# Design review of a minibinder against a Thiocapsa TraR/DksA family regulator

The target was a TraR/DksA family transcriptional regulator from Thiocapsa.

Target sequence: MTSDPRTYGERLQSELDALIIDIAESNDAGGTVELDQTRVGRLSRMDAMQQQAMAKNTHERYGIRRRQIEAALARIEAGTFGLCCLCREPLDSERLDSDPAVVFCADCAEAREQERGQR

The starting design was a helical minibinder of 69 residues.

Starting sequence: PLSIRETYAAPALNAFLLETDDPEFQRRIRRIESDPELFERFAEAFDSSDRRALANESRFMAFVEEVLQ

Computed backbone of the complex, before any changes:
Amino acid sequence: MTSDPRTYGERLQSELDALIIDIAESNDAGGTVELDQTRVGRLSRMDAMQQQAMAKNTHERYGIRRRQIEAALARIEAGTFGLCCLCREPLDSERLDSDPAVVFCADCAEAREQERGQR
Amino acid sequence: PLSIRETYAAPALNAFLLETDDPEFQRRIRRIESDPELFERFAEAFDSSDRRALANESRFMAFVEEVLQ
Repeated sequence: MTSDPRTYGERLQSELDALIIDIAESNDAGGTVELDQTRVGRLSRMDAMQQQAMAKNTHERYGIRRRQIEAALARIEAGTFGLCCLCREPLDSERLDSDPAVVFCADCAEAREQERGQR
Repeated sequence: PLSIRETYAAPALNAFLLETDDPEFQRRIRRIESDPELFERFAEAFDSSDRRALANESRFMAFVEEVLQ
């Protein structure tokens, strides 16, 4: 895929739109909507206690991802997209192509991972 | 619409929330994210901080604690 800056905003918006649907389906707890083969849409097949626990965990993760995507879209609007949210250095195109909502540059991400990997 | 300060602070908080296994740290981040006054205080402090040092999770957690005081 190309690294067209316009496509980053389109990818982010497309993911956000899909995520909003997933959030709405998890709140409805198996209304009339049939779920695809997504791992997050299996709530209607589980017993009430498991469905409730999985919905809470899934809903929290969806909310976090939604905030990431919305913040990235806001960075596009503000003209700060493509900059690391910690050090403000430019993000390389490989990181942006992998996930346009990426927050940290490779150096900041590596520094965090090195601390977690040390025992 | 998010301010420039907020476009950096919110995704940093969210990234640490997603990546940490420490439930106490998760609770503190969620507390900041859910309270507009705490969030503004965090964003101001974050904007003026040595952000490269905050890539370290232990330092970010200590920074979060200082903001909550």

The site on the target combined two helical stretches, one bearing Gln68 and Arg75 and the other Arg112 and Glu115, with loops that included Cys85 to Arg88, Val103 and Phe104. It offered hydrophobic surface among many charged side chains, notably arginines.

Every structure and binding outcome described here was computed, and none was measured. Each round edited the incumbent, meaning the best design up to that point, and was judged against it.

Round 1. Pro11→Glu, in the binder's first helix, gave a predicted gain and was carried forward. The proline had rested against the target's Ala71, Cys85 and Val103, whereas the glutamate lay along Arg75 and formed a salt bridge with it. Elsewhere, binder Tyr8 moved from the target's Cys85 to Leu83, and binder Arg52 paired with Asp107. A longer polar side chain probably suited this arginine-lined spot, and removing proline may also have regularized the helix.

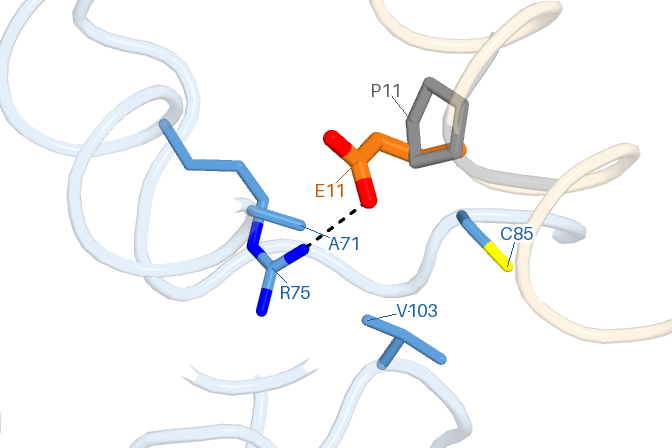
Pro11→Glu is shown near target Ala71, Arg75, Cys85 and Val103, with the old binder laid onto the new pose, the old side chain gray, the new one orange and target residues blue. Only one of the repeated predictions is pictured each time, with dashes for its possible hydrogen bonds; the text follows the consensus of the predictions, so the two can differ.

Round 2. Phe16→Asp, also in the first helix, had a negative predicted effect and was dropped. The phenylalanine had packed against the target's Phe104 and Arg112, and with aspartate the binder could not be placed reliably. A short, charged side chain was probably a poor cover for that largely nonpolar surface.

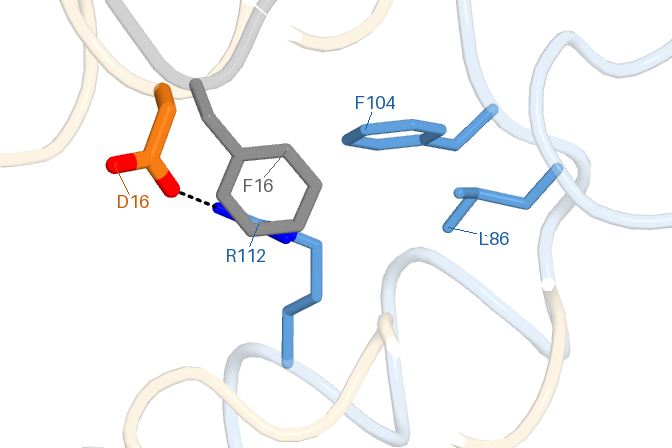
Phe16→Asp is shown with target Leu86, Phe104 and Arg112.

Round 3. With Asp47→Trp in the third helix, the binder was predicted to bind worse, so the incumbent stayed. The aspartate had formed a salt bridge with the target's Arg88, which tryptophan could not reproduce. The variant's position on the target was too uncertain for new contacts to be read.

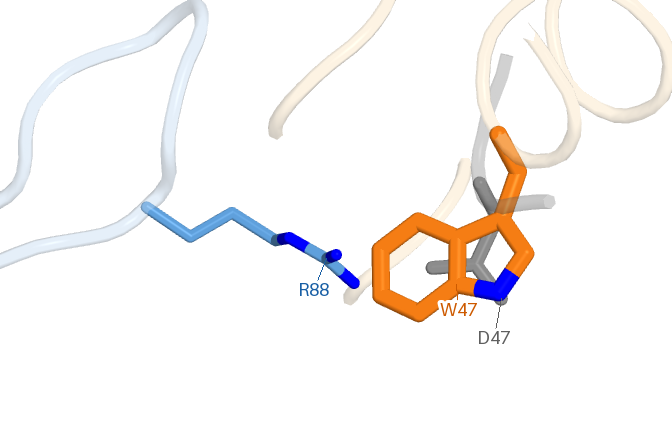
Asp47→Trp is shown with target Arg88.

Round 4. Asp47→Tyr brought a predicted loss as well and was discarded. Again the acidic partner of the target's Arg88 was gone, and no dependable binding arrangement emerged. Either the missing charge or the added aromatic bulk could account for both results at this position.

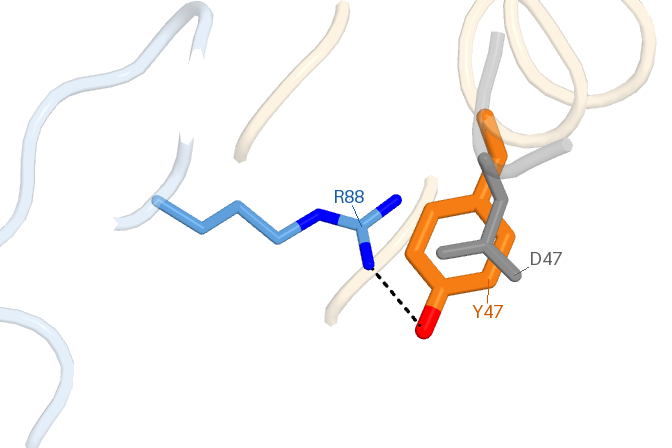
Asp47→Tyr is shown with target Arg88.

Round 5. For Arg52→Asn, in the fourth helix, the predicted effect was negative, and arginine was retained. It had lain against the target's Cys87 and formed a salt bridge with Asp107. Asparagine plausibly lacked the reach and charge to do the same, although the modelled complex was too doubtful to confirm this.

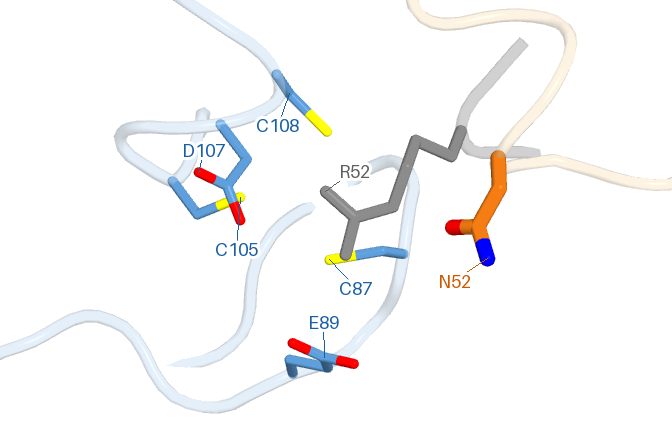
Arg52→Asn is shown with target Cys87, Glu89, Cys105, Asp107 and Cys108.

Round 6. Tyr8→Lys, in the first helix, produced a large predicted gain and became the incumbent. The tyrosine had touched the target's Thr80, Leu83 and Arg88, and the lysine kept only Arg88. Binder Glu11 gained a salt bridge with Arg88, and both it and binder Ala15 settled against the target's Cys85. Meanwhile, binder Thr7, Phe16 and Leu18 lost packing against Thr80, Arg112 and Ile64, respectively. The benefit may have come from this reseating of the helix more than from lysine's own contact.

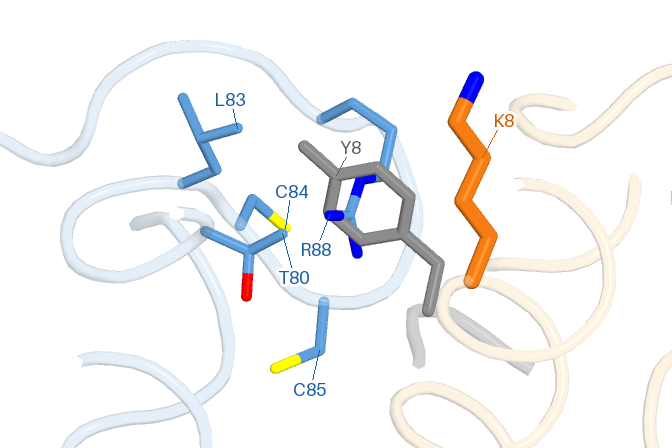
Tyr8→Lys is shown with target Thr80, Leu83, Cys84, Cys85 and Arg88.

Round 7. Glu33→Lys, in the second helix, left predicted binding essentially unchanged and was not kept. The glutamate had paired with the target's Arg67 in the starting design but had no persistent contact by this stage, and the lysine made none either. Binder Arg30 moved away from the similarly charged Arg67 without evident benefit.

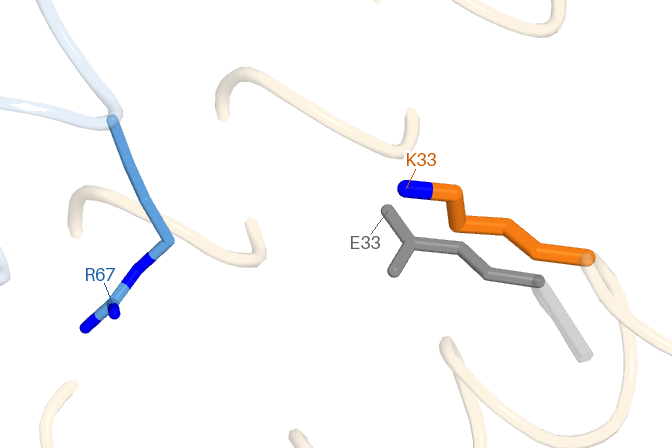
Glu33→Lys is shown with target Arg67.

Round 8. The predicted effect of Glu11→Gln was neutral, and glutamate remained. Both side chains packed against the target's Arg75 and Cys85 and hydrogen-bonded to Thr80, while a hydrogen bond to Arg88 replaced the salt bridge. This suggested that length and hydrogen bonding mattered more here than negative charge.

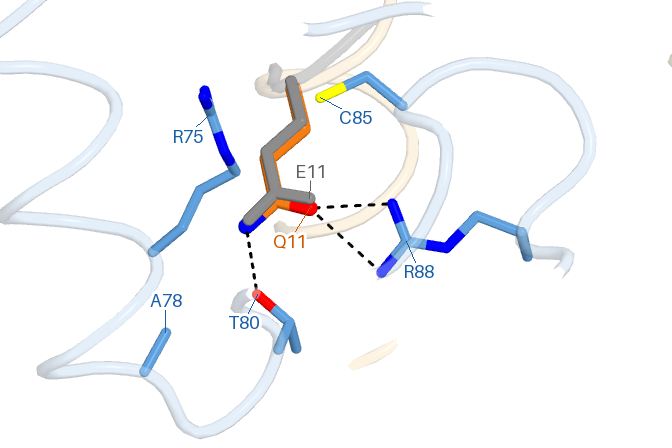
Glu11→Gln is shown with target Arg75, Ala78, Thr80, Cys85 and Arg88.

Round 9. With Asn56→Lys, in the loop between the fourth and fifth helices, the design was predicted to bind better, and the edit was adopted. The asparagine had only grazed the target's Ala111, and the lysine brushed both Ala111 and Glu115. A positive charge near Glu115 may have helped, but no salt bridge appeared, and such light contacts did not fully explain the result.

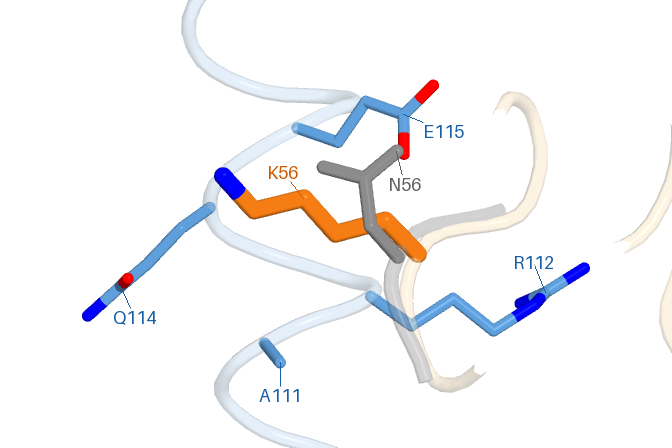
Asn56→Lys is shown with target Ala111, Arg112, Gln114 and Glu115.

Round 10. Lys8→Tyr/Phe16→Met/Asp21→Glu together gave a predicted gain, and all were carried forward. In the first helix, the restored tyrosine touched the target's Arg88 as lysine had, and methionine preserved phenylalanine's packing against Leu86 and Phe104. In the following loop, Glu21 gave up the salt bridge that aspartate had made with the target's Arg116. Binder Lys56 came to rest on Glu115, and binder Glu11 left Cys85. No single edit could be credited, but the result suggested that lysine at position 8 was dispensable by this stage.

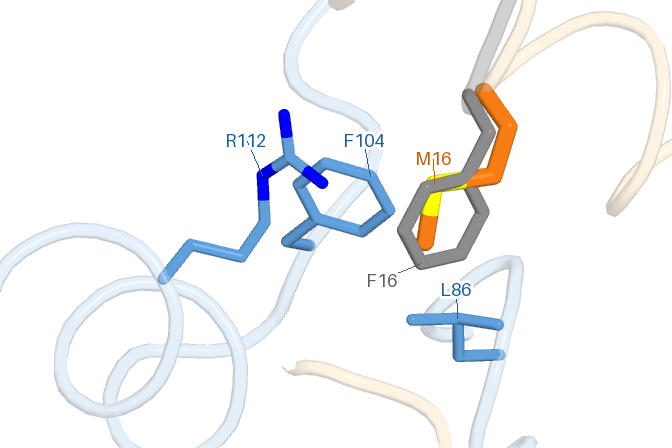
Phe16→Met is shown with target Leu86, Phe104 and Arg112.

Round 11. Glu19→Lys, in the first helix, led to a predicted loss and was set aside. The glutamate had hydrogen-bonded to the target's Gln68, packed against Val103 and Phe104, and made backbone hydrogen bonds with Arg112 and Arg116. Lysine retained only the Phe104 and Arg112 contacts, and binder Lys56 slipped off Ala111. The thinner network, together with a positive charge near target arginines, was the likely cause.

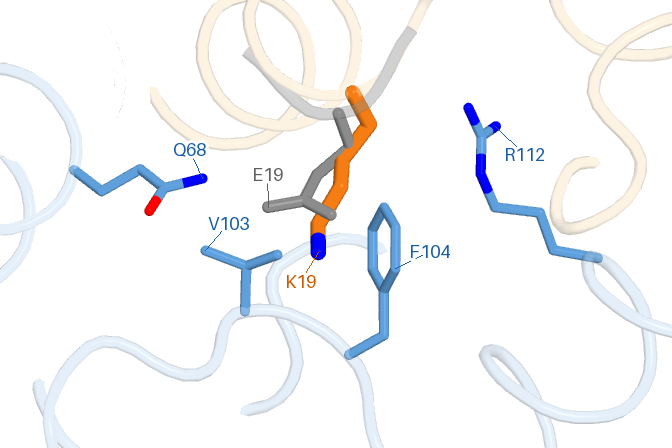
Glu19→Lys is shown with target Gln68, Val103, Phe104 and Arg112.

Round 12. Thr7→Ile, in the first helix, made no appreciable predicted difference and was not adopted. Threonine had just reached the target's Thr80, and isoleucine skimmed both Ala78 and Thr80. The position seemed too peripheral for extra hydrophobic surface to be buried.

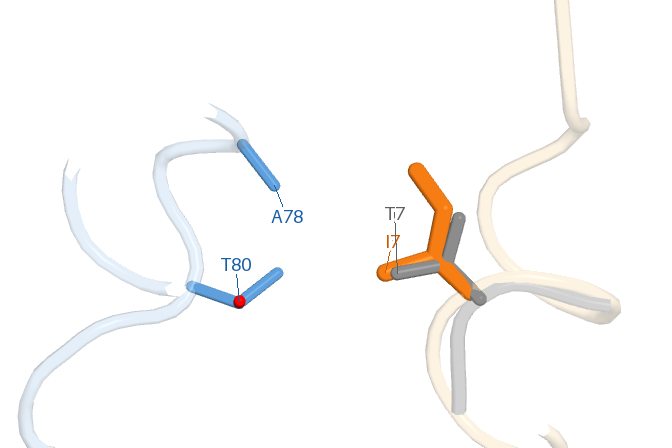
Thr7→Ile is shown with target Ala78 and Thr80.

Round 13. After Leu54→Phe in the fourth helix, predicted binding was about the same, and the incumbent stood. Each side chain made only glancing contact with the target's Leu86. The larger ring thus added no real packing, while binder Phe46 lost contact with Leu86 and binder Lys56 with Ala111.

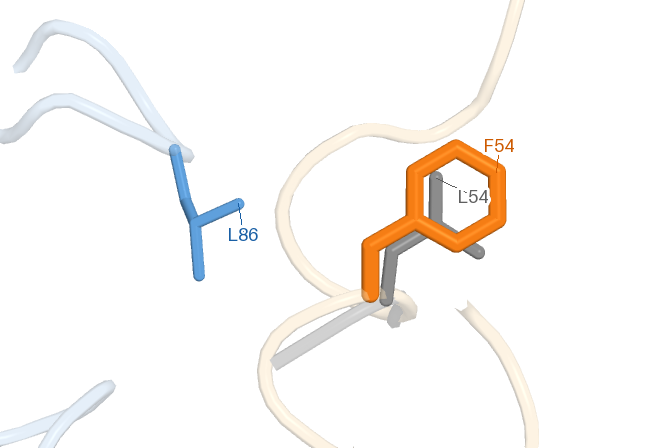
Leu54→Phe is shown with target Leu86.

Round 14. Glu11→Gln, now on the newer incumbent, had a neutral predicted effect and was again left out. Glutamine held the contacts with the target's Arg75 and Thr80 but this time did not engage Arg88. That arginine instead paired with binder Asp47 and came close to the similarly charged binder Arg51, while binder Tyr8 reached Thr80. The salt bridge from position 11 again appeared replaceable.

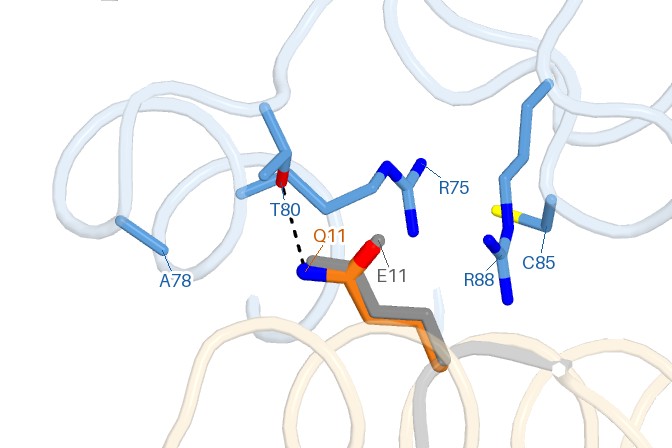
Glu11→Gln is shown with target Arg75, Ala78, Thr80, Cys85 and Arg88.

Round 15. The variant carrying Leu18→Ile/Arg51→Trp/Glu57→Tyr was predicted to bind worse, and none of its edits was kept. In the first helix, isoleucine maintained leucine's packing against the target's Arg67 and Gln68. In the fourth, tryptophan lay on Cys87 and Arg88, whereas arginine had covered Leu86. In the fifth, tyrosine kept a backbone hydrogen bond with Glu115 but lost glutamate's salt bridge to Arg112. The last two changes were plausible causes, although their effects could not be separated.

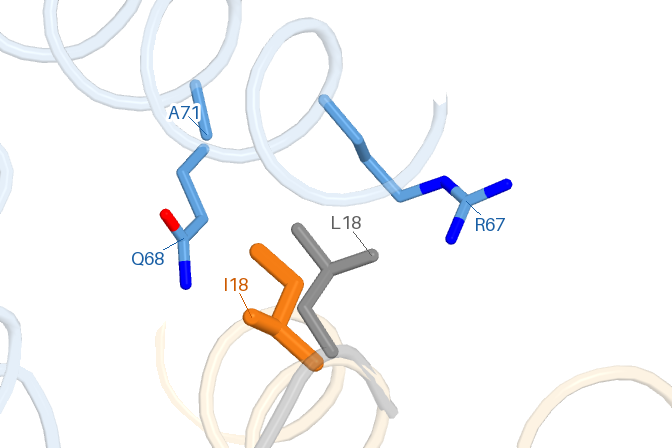
Leu18→Ile is shown with target Arg67, Gln68 and Ala71.

Round 16. Phe46→Ala, in the third helix, resulted in a predicted loss, so phenylalanine stayed. Its ring had packed against the target's Leu86, while alanine made no lasting contact. Binder Arg51 also left Leu86, and binder Lys56 parted from Ala111 and Glu115. These wider changes suggested that the ring helped to position neighboring parts of the binder.

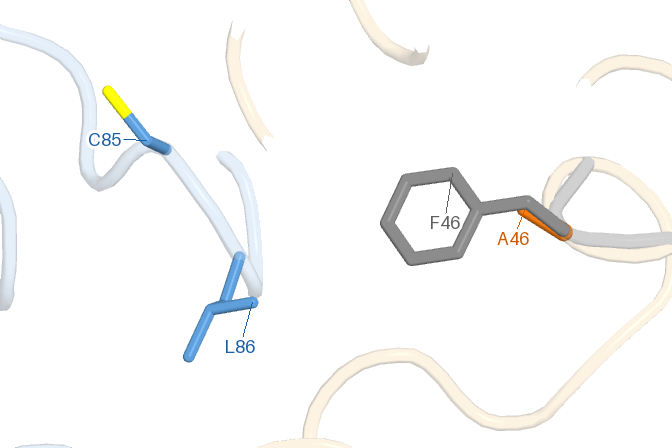
Phe46→Ala is shown with target Cys85 and Leu86.

The best design overall came from round 10 and differed from the start by Pro11→Glu/Phe16→Met/Asp21→Glu/Asn56→Lys. It was predicted to bind far better than the starting design, and its interface was modelled with confidence.

Final sequence: PLSIRETYAAEALNAMLLETEDPEFQRRIRRIESDPELFERFAEAFDSSDRRALAKESRFMAFVEEVLQ

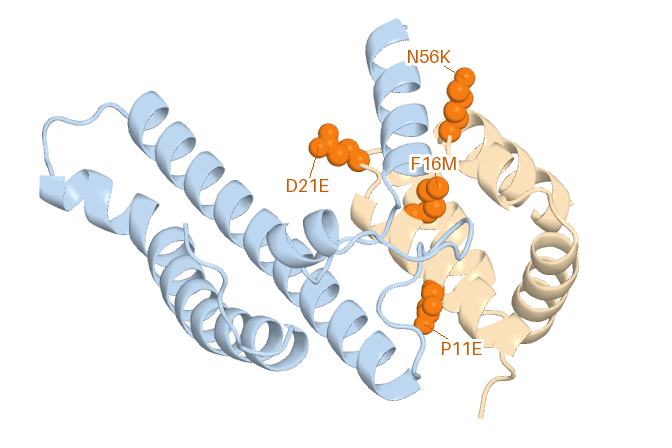
The whole final complex is shown with the target pale blue, the binder pale orange and the side chains that differ from the start as orange spheres.

For this target, the predictions favored nonpolar cover over Leu86, Val103 and Phe104. Binder Ala15, Met16, Phe46 and Phe60 supplied it, with help from the side chain of Arg51. Position 16 accommodated methionine or phenylalanine, and position 46 fared better with its ring than with alanine.

Around that patch, the predictions favored polar side chains with enough reach. These were glutamate or glutamine at binder position 11 for the target's Arg75 and Thr80, glutamate at 19 near Gln68 and Arg112, and lysine at 56 beside Glu115. Binder Glu57 and Ser58 also held the target's Arg112 and Glu115, though neither was tested alone.

The predictions argued against proline at binder position 11, aspartate at 16, lysine at 19, aromatics at 47 and asparagine at 52. Asp47 and Arg52 were not among the final design's main contacts, so their value may have depended on the earlier pose. The substitutions tried at the peripheral positions 7, 33 and 54 offered no predicted advantage.